Designing an antibody Fv against ClpS

The target is the ATP-dependent Clp protease adapter protein ClpS from Treponema denticola.

Target sequence: MELKKQAQKGTIISEKFIEPENYRVILLNDDFTPMDFVVAVLISIFNKSQEEAETLMFKVHKTGQASVGIYVYDIATTKCFQVLTAAKNNNFPLQCKVEKV

Starting Fv, numbered sequentially along each chain: VH: EVQLVQSGAEVKKPGASVKVSCKASGYTFTHSRMHWVRQAPGQGLEWIGGIIIALAFTKYRQKFQGRVTMTADTSTSTVYMELSSLRSEDTAVYYCAREGLDLSSPSYVNALDVWGQGTLVTVSS VL: DVQVTQSPSSLSASVGDRVTITCRSSQSTDEGGGKNYLSWYLHKPGKAPQLLIYEASNRLSGVPDRFSGSGSGTDFTLTISSLQPEDFATYYCMQTRFFVGTFGQGTKVEIK

Computed backbone of the complex, before any changes:
């Protein structure tokens, strides 16, 4: 207990393996989900600015999909689940997937 | 039957706050967005802001930024609008309005299709 | 900061007249997907506003077919083909691009 705290201050990692950010979250285009909802998802779930969110939304629309963030596995899957849940709660077909980088 | 029922009239002094409620029924609350609109005496309709219920995501008209807060309680299907630092110019009828689904189409209705009855807020000394 | 301007601010008309109201937005109402987030409302004193037209030209179910909307981008028109006694009211257009709303100042339609 005491040694672990001192080791952390001395730059030694003593407690947990920290999983690297190895997973991208990808939003998929569809013909029904409103563009302003996609922007709201990007801001509220992925912490994008308004300008970043609009740019990503247009990329999803034009290219069929876009990477919207890179995270550790547990965070990536949580954010993807949040997207799918919000879309379902609004009766939109918006899809999200997680891919290893 | 889709309904929005608002809380009753309020009389407030300058500098106070008011919190107006809007209870929704007859549809899936999280499948909608709620807007707040007011009309001061002799004036036109003025958009205050809105909330995307499922995300708790809000947008406010810039002149109200910092004075207005919109929240939703999904357990009671109720949206709240709180306006602070009240002035006489805030005297108005306040409406909640749903942006909802067009039942004749799979497309999302992106307009204010159901309105509450209105809540008169009077700000006077 | 989108401004929305209606014309005229008021008009006088008789039952049976064709009425045309215009709405101009300072910015396009299209988010980039080809839909114009422009709607029209009817408002009578003492009552809540009523939606007439959404997405520039779509009539809400139950709205009489004498009401029609047209236009795209920044310029829109509401037409009442044959004015009825119940149509004397104030009409508003509203843009809602990217979930930010702006009403026009309104057009009061009065009996001549």
């Amino acid at each position: 207990m005491e040694l672990k705290k001192q080791a952390q201050k001395g730059t030694i990692i003593s407690e947990k393996f920290i999983e690297p950010e190895n997973y991208r979250v990808i939003l998929l285009n569809d013909d029904f989900t409103p563009m302003d909802f996609v922007v709201a998802v990007l801001i509220s779930i992925f912490n994008k600015s308004q300008e970043e969110a609009e740019t990503l939304m247009f990329k999803v629309h034009k290219t069929g999909q876009a990477s919207v963030g890179i995270y550790v596995y547990d965070i990536a899957t949580t954010k993807c689940f949040q997207v799918l849940t919000a879309a379902k709660n609004n009766n939109f077909p918006l899809q999200c997937k997680v891919e290893k980088v | 039957e889709v309904q929005l029922v608002q809380s009753g009239a309020e009389v407030k002094k300058p500098g106070a706050s008011v919190k107006v409620s809007c209870k929704a029924s007859g549809y899936t609350f999280t499948h909608s967005r709620m807007h707040w609109v007011r009309q001061a005496p002799g004036q036109g309709l003025e958009w205050i802001g809105g909330i995307i219920i499922a995300l708790a995501f809000t947008k406010y008209r810039q002149k109200f930024q910092g004075r207005v807060t919109m929240t939703a309680d999904t357990s009671t299907s109720t949206v709240y609008m709180e306006l602070s630092s009240l002035r006489s110019e805030d005297t108005a009828v306040y409406y909640c309005a749903r942006e909802g689904l067009d039942l004749s189409s799979p497309s999302y209705v992106n307009a204010l299709d159901v309105w509450g009855q209105g809540t008169l807020v009077t700000v006077s000394s | 900061d989108v401004q929305v301007t209606q014309s005229p601010s008021s008009l006088s008309a008789s039952v049976g007249d064709r009425v045309t109201i215009t709405c101009r937005s300072s910015q396009s109402t299209d988010e980039g997907g080809g839909k114009n987030y422009l709607s029209w409302y009817l408002h009578k004193p003492g009552k809540a506003p009523q939606l007439l037209i959404y997405e520039a030209s779509n009539r809400l179910s139950g709205v009489p077919d004498r009401f029609s909307g047209s236009g795209s981008g920044t310029d829109f028109t509401l037409t009442i083909s044959s004015l009825q006694p119940e149509d004397f009211a104030t009409y508003y257009c509203m843009q809602t691009r990217f979930f930010v709303g702006t009403f026009g100042q309104g057009t009061k339609v009065e009996i001549k």

All structures and binding effects here are computed predictions, not experimental measurements.

Trial 1. With the starting Fv as the baseline, we make two replacements: heavy-chain R to I at position 33 and light-chain G to V at position 33. Predicted binding is greatly reduced. In the baseline, heavy-chain R33 forms a salt bridge with target D36, while light-chain G33 only grazes target M35. The variant cannot be placed reliably on the target. Losing the charge pair is a plausible cause, although we cannot separate the two replacements.

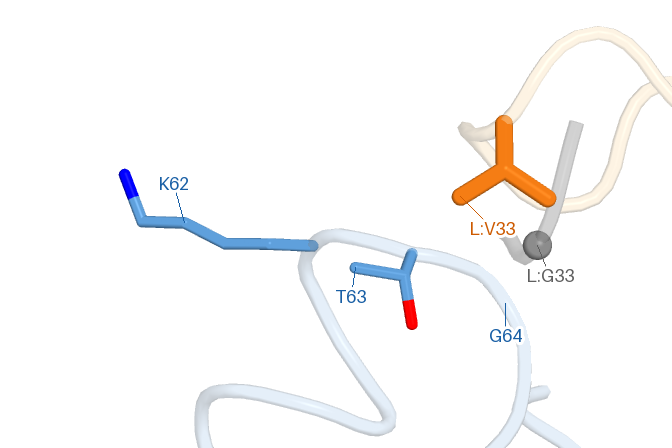
Light-chain G to V at position 33 is shown with target K62, T63 and G64, with the old side chain gray, the new one orange and target residues blue. In every panel, a dashed line is a polar contact in that particular model; the description keeps to bonds found in a majority of the models.

Trial 2. Both replacements are in the heavy chain: H to R at position 31 and R to T at position 33. This variant ranks far lower. Baseline H31 lies against target N89 and N90 and hydrogen-bonds to the N89 backbone, but the variant has no dependable binding mode. An arginine two positions away apparently cannot stand in for the one that pairs with target D36.

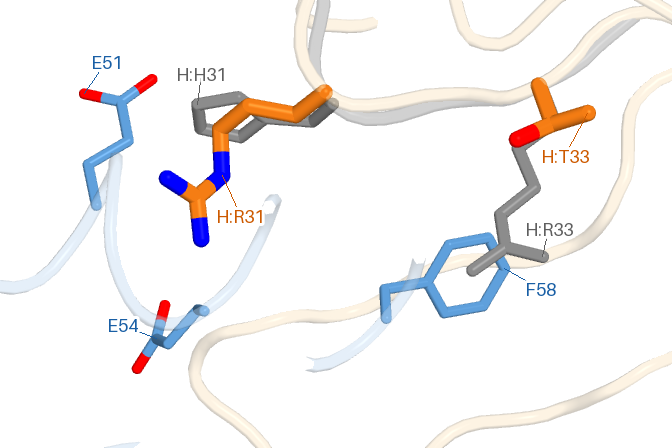
Heavy-chain H to R at position 31 and R to T at position 33 appear with target E51, E54 and F58.

Trial 3. We change heavy-chain F to Y at position 57, in CDR-H2, and the variant is predicted to bind worse. Either ring rests on target A40 and I43, with a few contacts shifting elsewhere. The contacts offer no clear explanation, though a hydroxyl may be unwelcome beside this nonpolar patch.

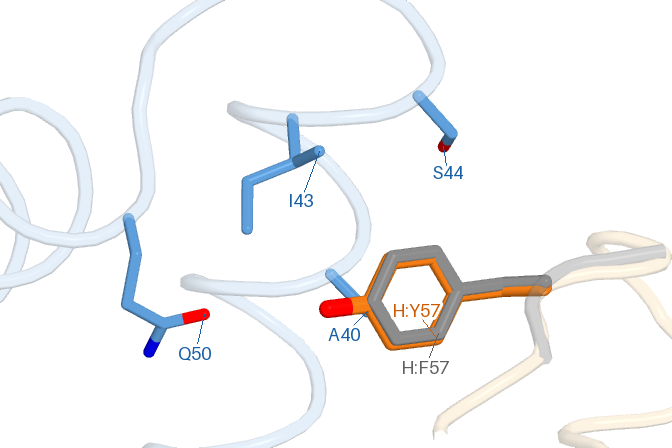
Heavy-chain F to Y at position 57 is drawn with target A40, I43, S44 and Q50.

Trial 4. Heavy-chain K to S at position 59 comes with light-chain F to Q at position 98. The pair is predicted to impair binding severely. The lysine hydrogen-bonds to target Q50, and the phenylalanine, in CDR-L3, covers target D36, V39 and M57. Without them, the pose is uncertain. Serine may be too short, glutamine too polar, or both.

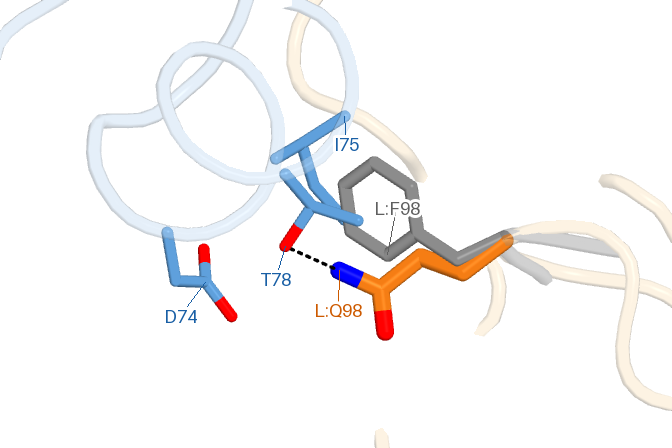
Light-chain F to Q at position 98 appears with target D74, I75 and T78.

Trial 5. Now we take heavy-chain H to E at position 31 and light-chain Y to W at position 37. The result is inferior by the score. The tryptophan gains contact with target P34 and D36, and the glutamate trades the histidine's contacts with target N89 and N90 for a hydrogen bond to N91. Meanwhile, heavy-chain T30 loses its bond to target N89, and heavy-chain I52 leaves target F37. The losses seem to outweigh the gains.

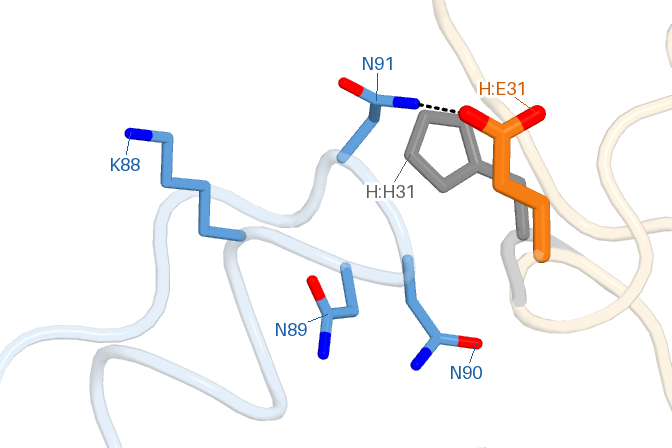
Heavy-chain H to E at position 31 is shown with target K88 through N91.

Trial 6. We try light-chain F to R at position 98 alone. It ranks far lower. The ring's contacts with target D36, V39 and M57 give way to no trustworthy pose. Although D36 offers an opposite charge, the valine and methionine probably call for a hydrophobic partner.

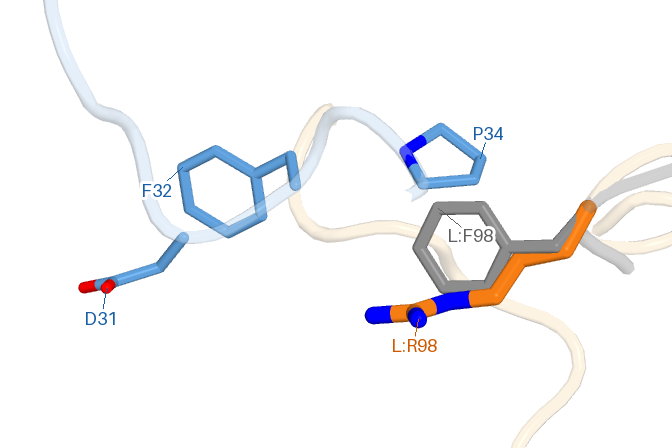
Light-chain F to R at position 98 is drawn with target D31, F32 and P34.

Trial 7. The replacement is heavy-chain R to K at position 33, and predicted binding is sharply reduced. Lysine keeps the positive charge, yet the complex is no longer well defined. This suggests that the salt bridge to target D36 depends on arginine's reach and its flat guanidinium group, which can engage both carboxylate oxygens.

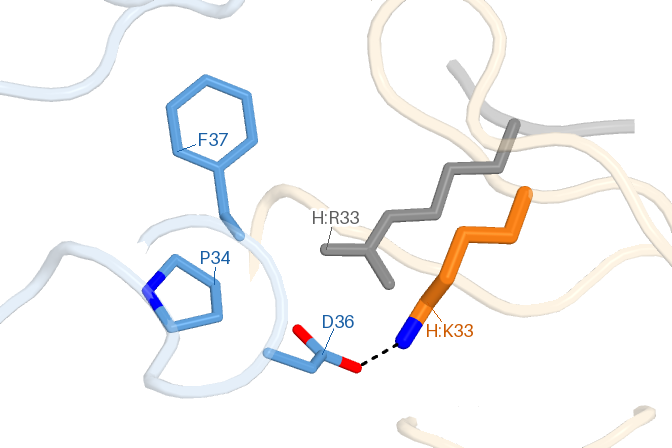
Heavy-chain R to K at position 33 appears with target P34, D36 and F37.

Trial 8. In CDR-H3, we change heavy-chain S to D at position 107. This is predicted to improve binding. Neither residue makes a lasting contact with the target. Elsewhere, heavy-chain A54 gains contact with target N89 as heavy-chain H31 loses it, and light-chain E31 stops packing against target D36. These shifts do not explain the gain, which may come indirectly from loop shape or charge. D107 joins the baseline.

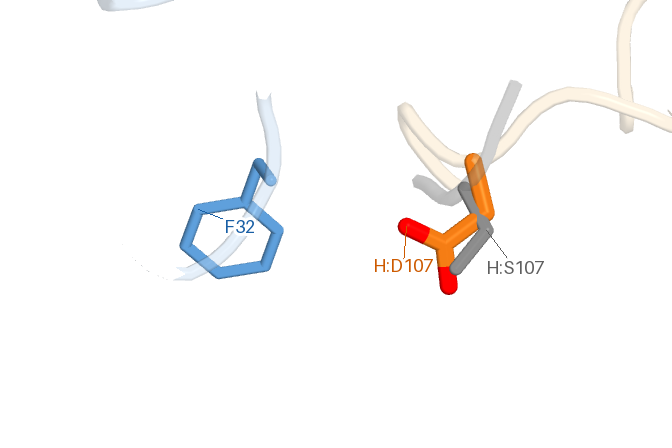
Heavy-chain S to D at position 107 is shown with target F32.

Trial 9. Next is light-chain G to K at position 32, in CDR-L1. Predicted binding is probably reduced. The glycine only brushes target M35 and F58, whereas lysine hydrogen-bonds to target N29 and the backbones of D30 and T33, and lies along T33, P34, M35 and H61. Across the interface, heavy-chain H31 moves from target N90 and N91 to N89, and heavy-chain T30 loses its hydrogen bond. Making room for lysine may shift the whole fit, so we keep the glycine.

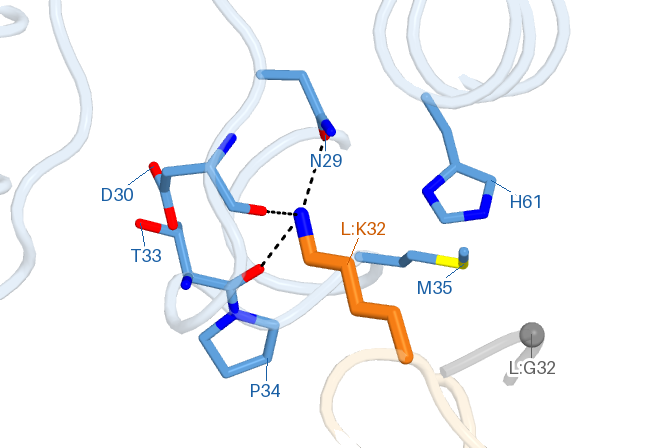
Light-chain G to K at position 32 is drawn with target N29, D30, T33, P34, M35 and H61.

Trial 10. We combine heavy-chain L to W at position 55 with light-chain F to L at position 98. The variant is predicted to bind far worse. Heavy-chain L55 nestles among target F37, A40, V41 and A86, and light-chain F98 spans target D36, V39, E54 and M57. No reliable pose remains. Tryptophan may overfill the leucine's site, but this trial does not isolate it.

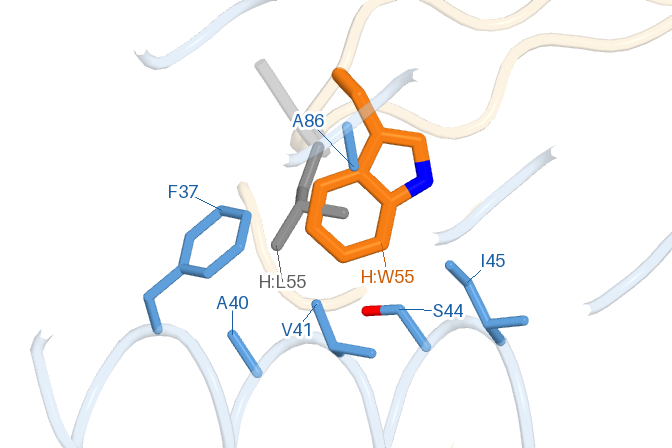
Heavy-chain L to W at position 55 appears with target F37, A40, V41, S44, I45 and A86.

Trial 11. Here we have two light-chain replacements, E to Y at position 31 and F to L at position 98. The design ranks slightly higher. Tyrosine keeps the contact with target M35 and gives up a hydrogen bond to the backbone of target D36, but it also removes a negative charge beside that acid, which may help. Leucine retains target D36 and E54 while losing V39 and M57. In addition, heavy-chain L101 meets target F92, and light-chain F99 meets target D36. Both replacements enter the baseline, and the tolerated leucine points to tryptophan as the likelier problem in trial 10.

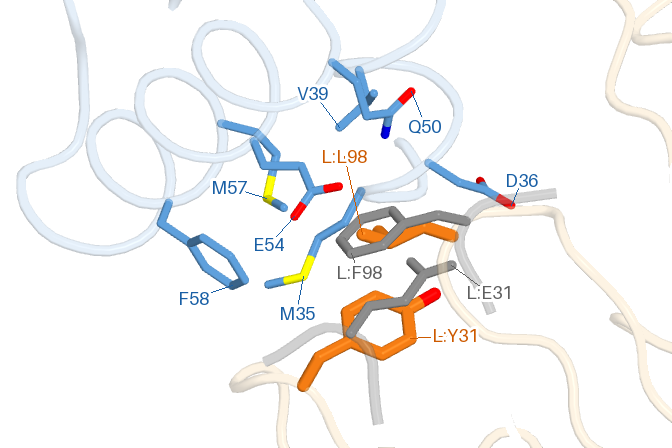
Light-chain E to Y at position 31 and F to L at position 98 are shown with target M35, D36, V39, E54 and M57.

Trial 12. In CDR-H1, we make heavy-chain H to N at position 31 and R to N at position 33. The pair is far inferior by the score. In the baseline, H31 touches target N90 and N91 and R33 pairs with target D36, while the variant's placement is unresolved. A short, neutral asparagine cannot form that salt bridge, which fits the earlier results at this position.

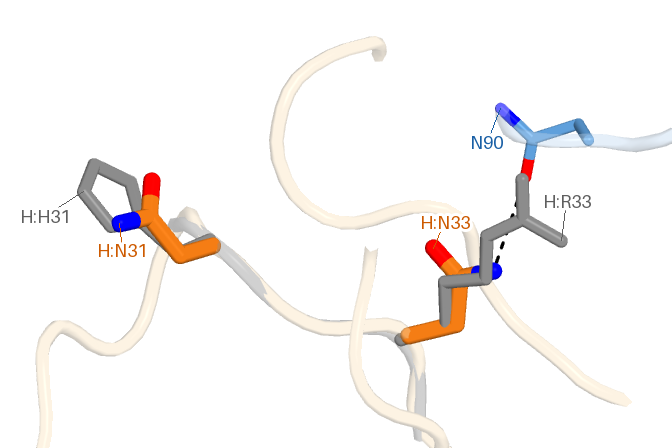
Heavy-chain H to N at position 31 and R to N at position 33 appear with target N90.

Trial 13. Heavy-chain H to Y at position 31 is paired with light-chain G to T at position 33. Predicted binding is improved. The tyrosine extends the histidine's contacts to cover target N89, N90 and N91, and its backbone hydrogen-bonds to N90. The threonine settles against target M35, which glycine only skims. Fuller packing at either site could account for the gain, and we carry both forward.

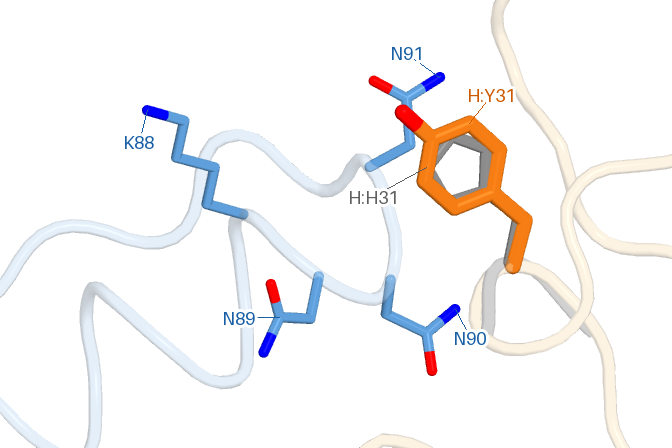
Heavy-chain H to Y at position 31 is drawn with target K88 through N91.

Trial 14. On this baseline, we revisit heavy-chain F to Y at position 57. It is again predicted to impair binding. The ring still sits on target A40 and I43. Elsewhere, light-chain R97 gains a salt bridge with target E54 and light-chain Y37 touches target K4, but light-chain K35 nears that same positive lysine, and heavy-chain Y31 loses its backbone hydrogen bond. Two backgrounds now favor phenylalanine, though the local contacts do not say why.

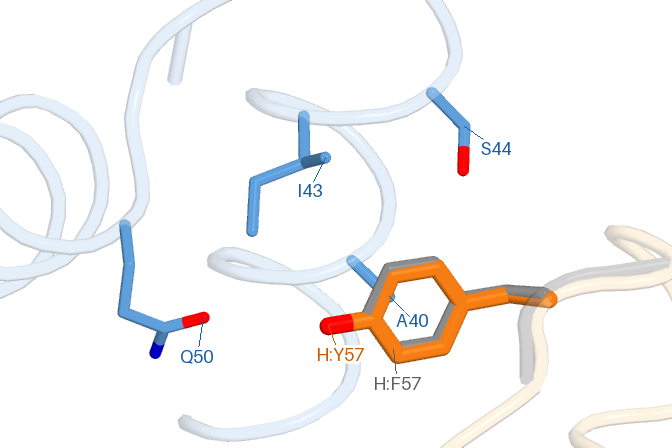
Heavy-chain F to Y at position 57 appears with target A40, I43, S44 and Q50.

Trial 15. We make light-chain G to Y at position 32 and L to F at position 98. Predicted binding is essentially unchanged. The tyrosine hardly reaches target H61. Phenylalanine gives up target M35 and adds V39, M57 and F58, while heavy-chain Y31 loses its backbone hydrogen bond. The broader contact brings no net benefit in this pairing, and the baseline stays.

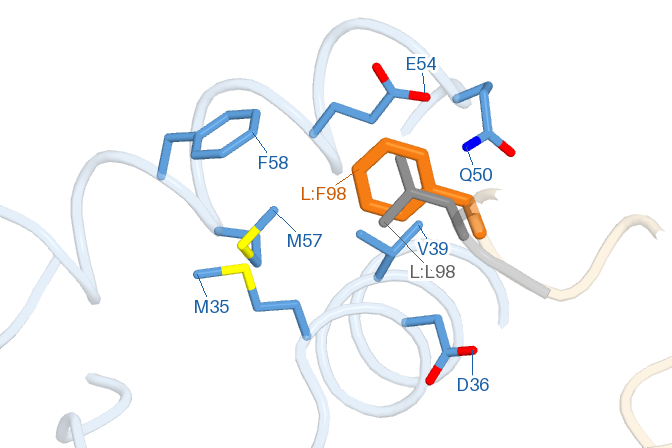
Light-chain L to F at position 98 is shown with target M35, D36, V39, E54, M57 and F58.

Trial 16. The heavy-chain replacements are Y to H at position 31 and A to S at position 54. This design ranks lower. Histidine bonds to the backbone of target N89, but packs against only N90. Serine exchanges alanine's packing against target N89 and N90 for a hydrogen bond to N90. Taken together, they suggest that these asparagines reward surface coverage more than added polar groups.

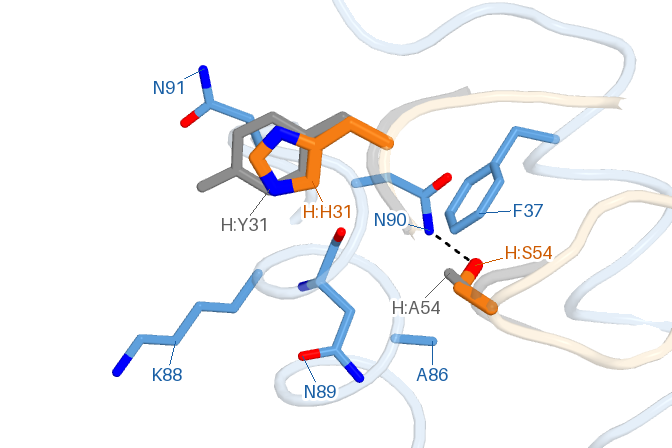
Heavy-chain Y to H at position 31 and A to S at position 54 are drawn with target F37, A86 and K88 through N91.

Trial 17. We try heavy-chain T to H at position 30 with L to V at position 55. The variant is predicted to bind much worse. T30 normally bonds to the backbone of target N89, and L55 fills the hydrophobic site by target F37, but now no convincing pose emerges. Histidine may disrupt the bond, or the shorter valine may leave a gap.

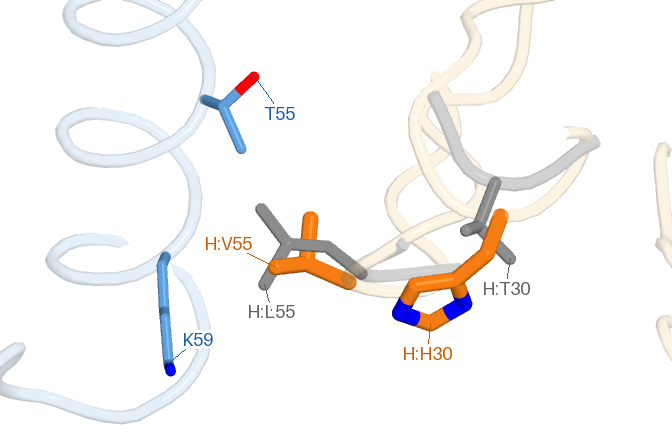
Heavy-chain T to H at position 30 and L to V at position 55 appear with target T55 and K59.

Trial 18. Heavy-chain Y to R at position 31 comes with I to T at position 52. Predicted binding is greatly reduced. The baseline tyrosine covers target N89 through N91 and the isoleucine leans on target F37, whereas the variant has no secure placement. Both replacements put more polar groups at packing sites, and either could be responsible.

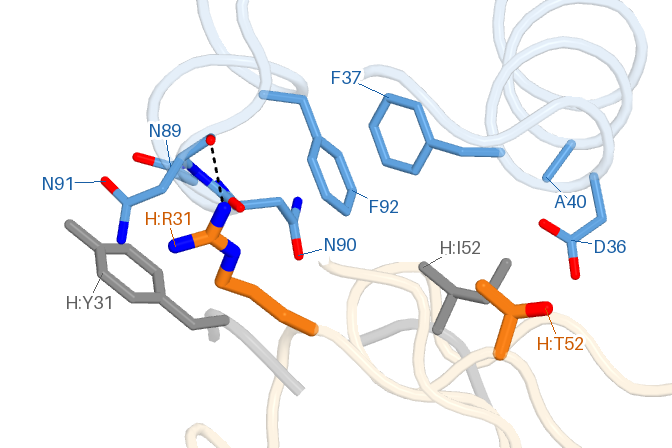
Heavy-chain Y to R at position 31 and I to T at position 52 are shown with target D36, F37, A40 and N89 through F92.

The best design overall comes from trial 13. It carries heavy-chain Y31 and D107 with light-chain Y31, T33 and L98, ranks far higher than the start, and has a confidently predicted interface.

Final sequence: VH: EVQLVQSGAEVKKPGASVKVSCKASGYTFTYSRMHWVRQAPGQGLEWIGGIIIALAFTKYRQKFQGRVTMTADTSTSTVYMELSSLRSEDTAVYYCAREGLDLSSPDYVNALDVWGQGTLVTVSS VL: DVQVTQSPSSLSASVGDRVTITCRSSQSTDYGTGKNYLSWYLHKPGKAPQLLIYEASNRLSGVPDRFSGSGSGTDFTLTISSLQPEDFATYYCMQTRLFVGTFGQGTKVEIK

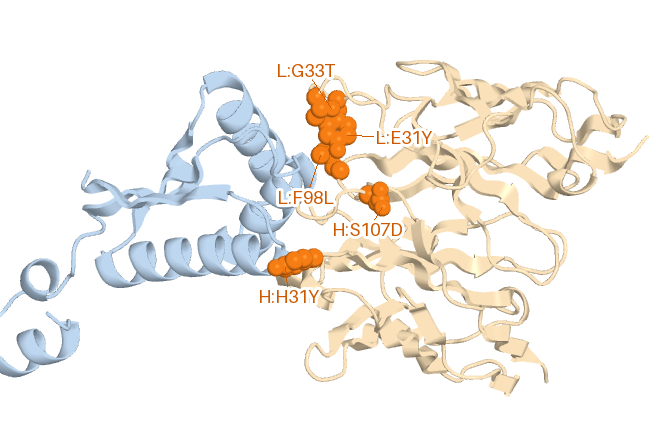
The final complex shows the target in pale blue and the binder in pale orange, with side chains that differ from the start as orange spheres.

So what does ClpS want from a binder? The predictions favor arginine at heavy-chain position 33, opposite target D36, where even lysine falls far short. They favor hydrophobic heavy-chain I52, L55 and F57 against the helical surface formed by target F37, A40, V41, I43 and A86, although only F57 is tested alone. At target N89 through N91, they favor a broad tyrosine at heavy-chain position 31, accompanied by hydrogen bonds from heavy-chain T30, D102 and S104. Heavy-chain L101 and L103 cover target F92, heavy-chain K59 bonds to target Q50, and aspartate is preferred to serine at heavy-chain position 107 despite making no steady contact.

In the light chain, the predictions favor uncharged Y31 and T33 against target M35, each supported only as part of a pair, and leucine or phenylalanine at position 98. They argue against arginine at light-chain position 98 and tyrosine at heavy-chain position 57. Less directly, they discourage resizing heavy-chain L55, placing a charge at heavy-chain position 31, and adding new contacts at the expense of those already in place.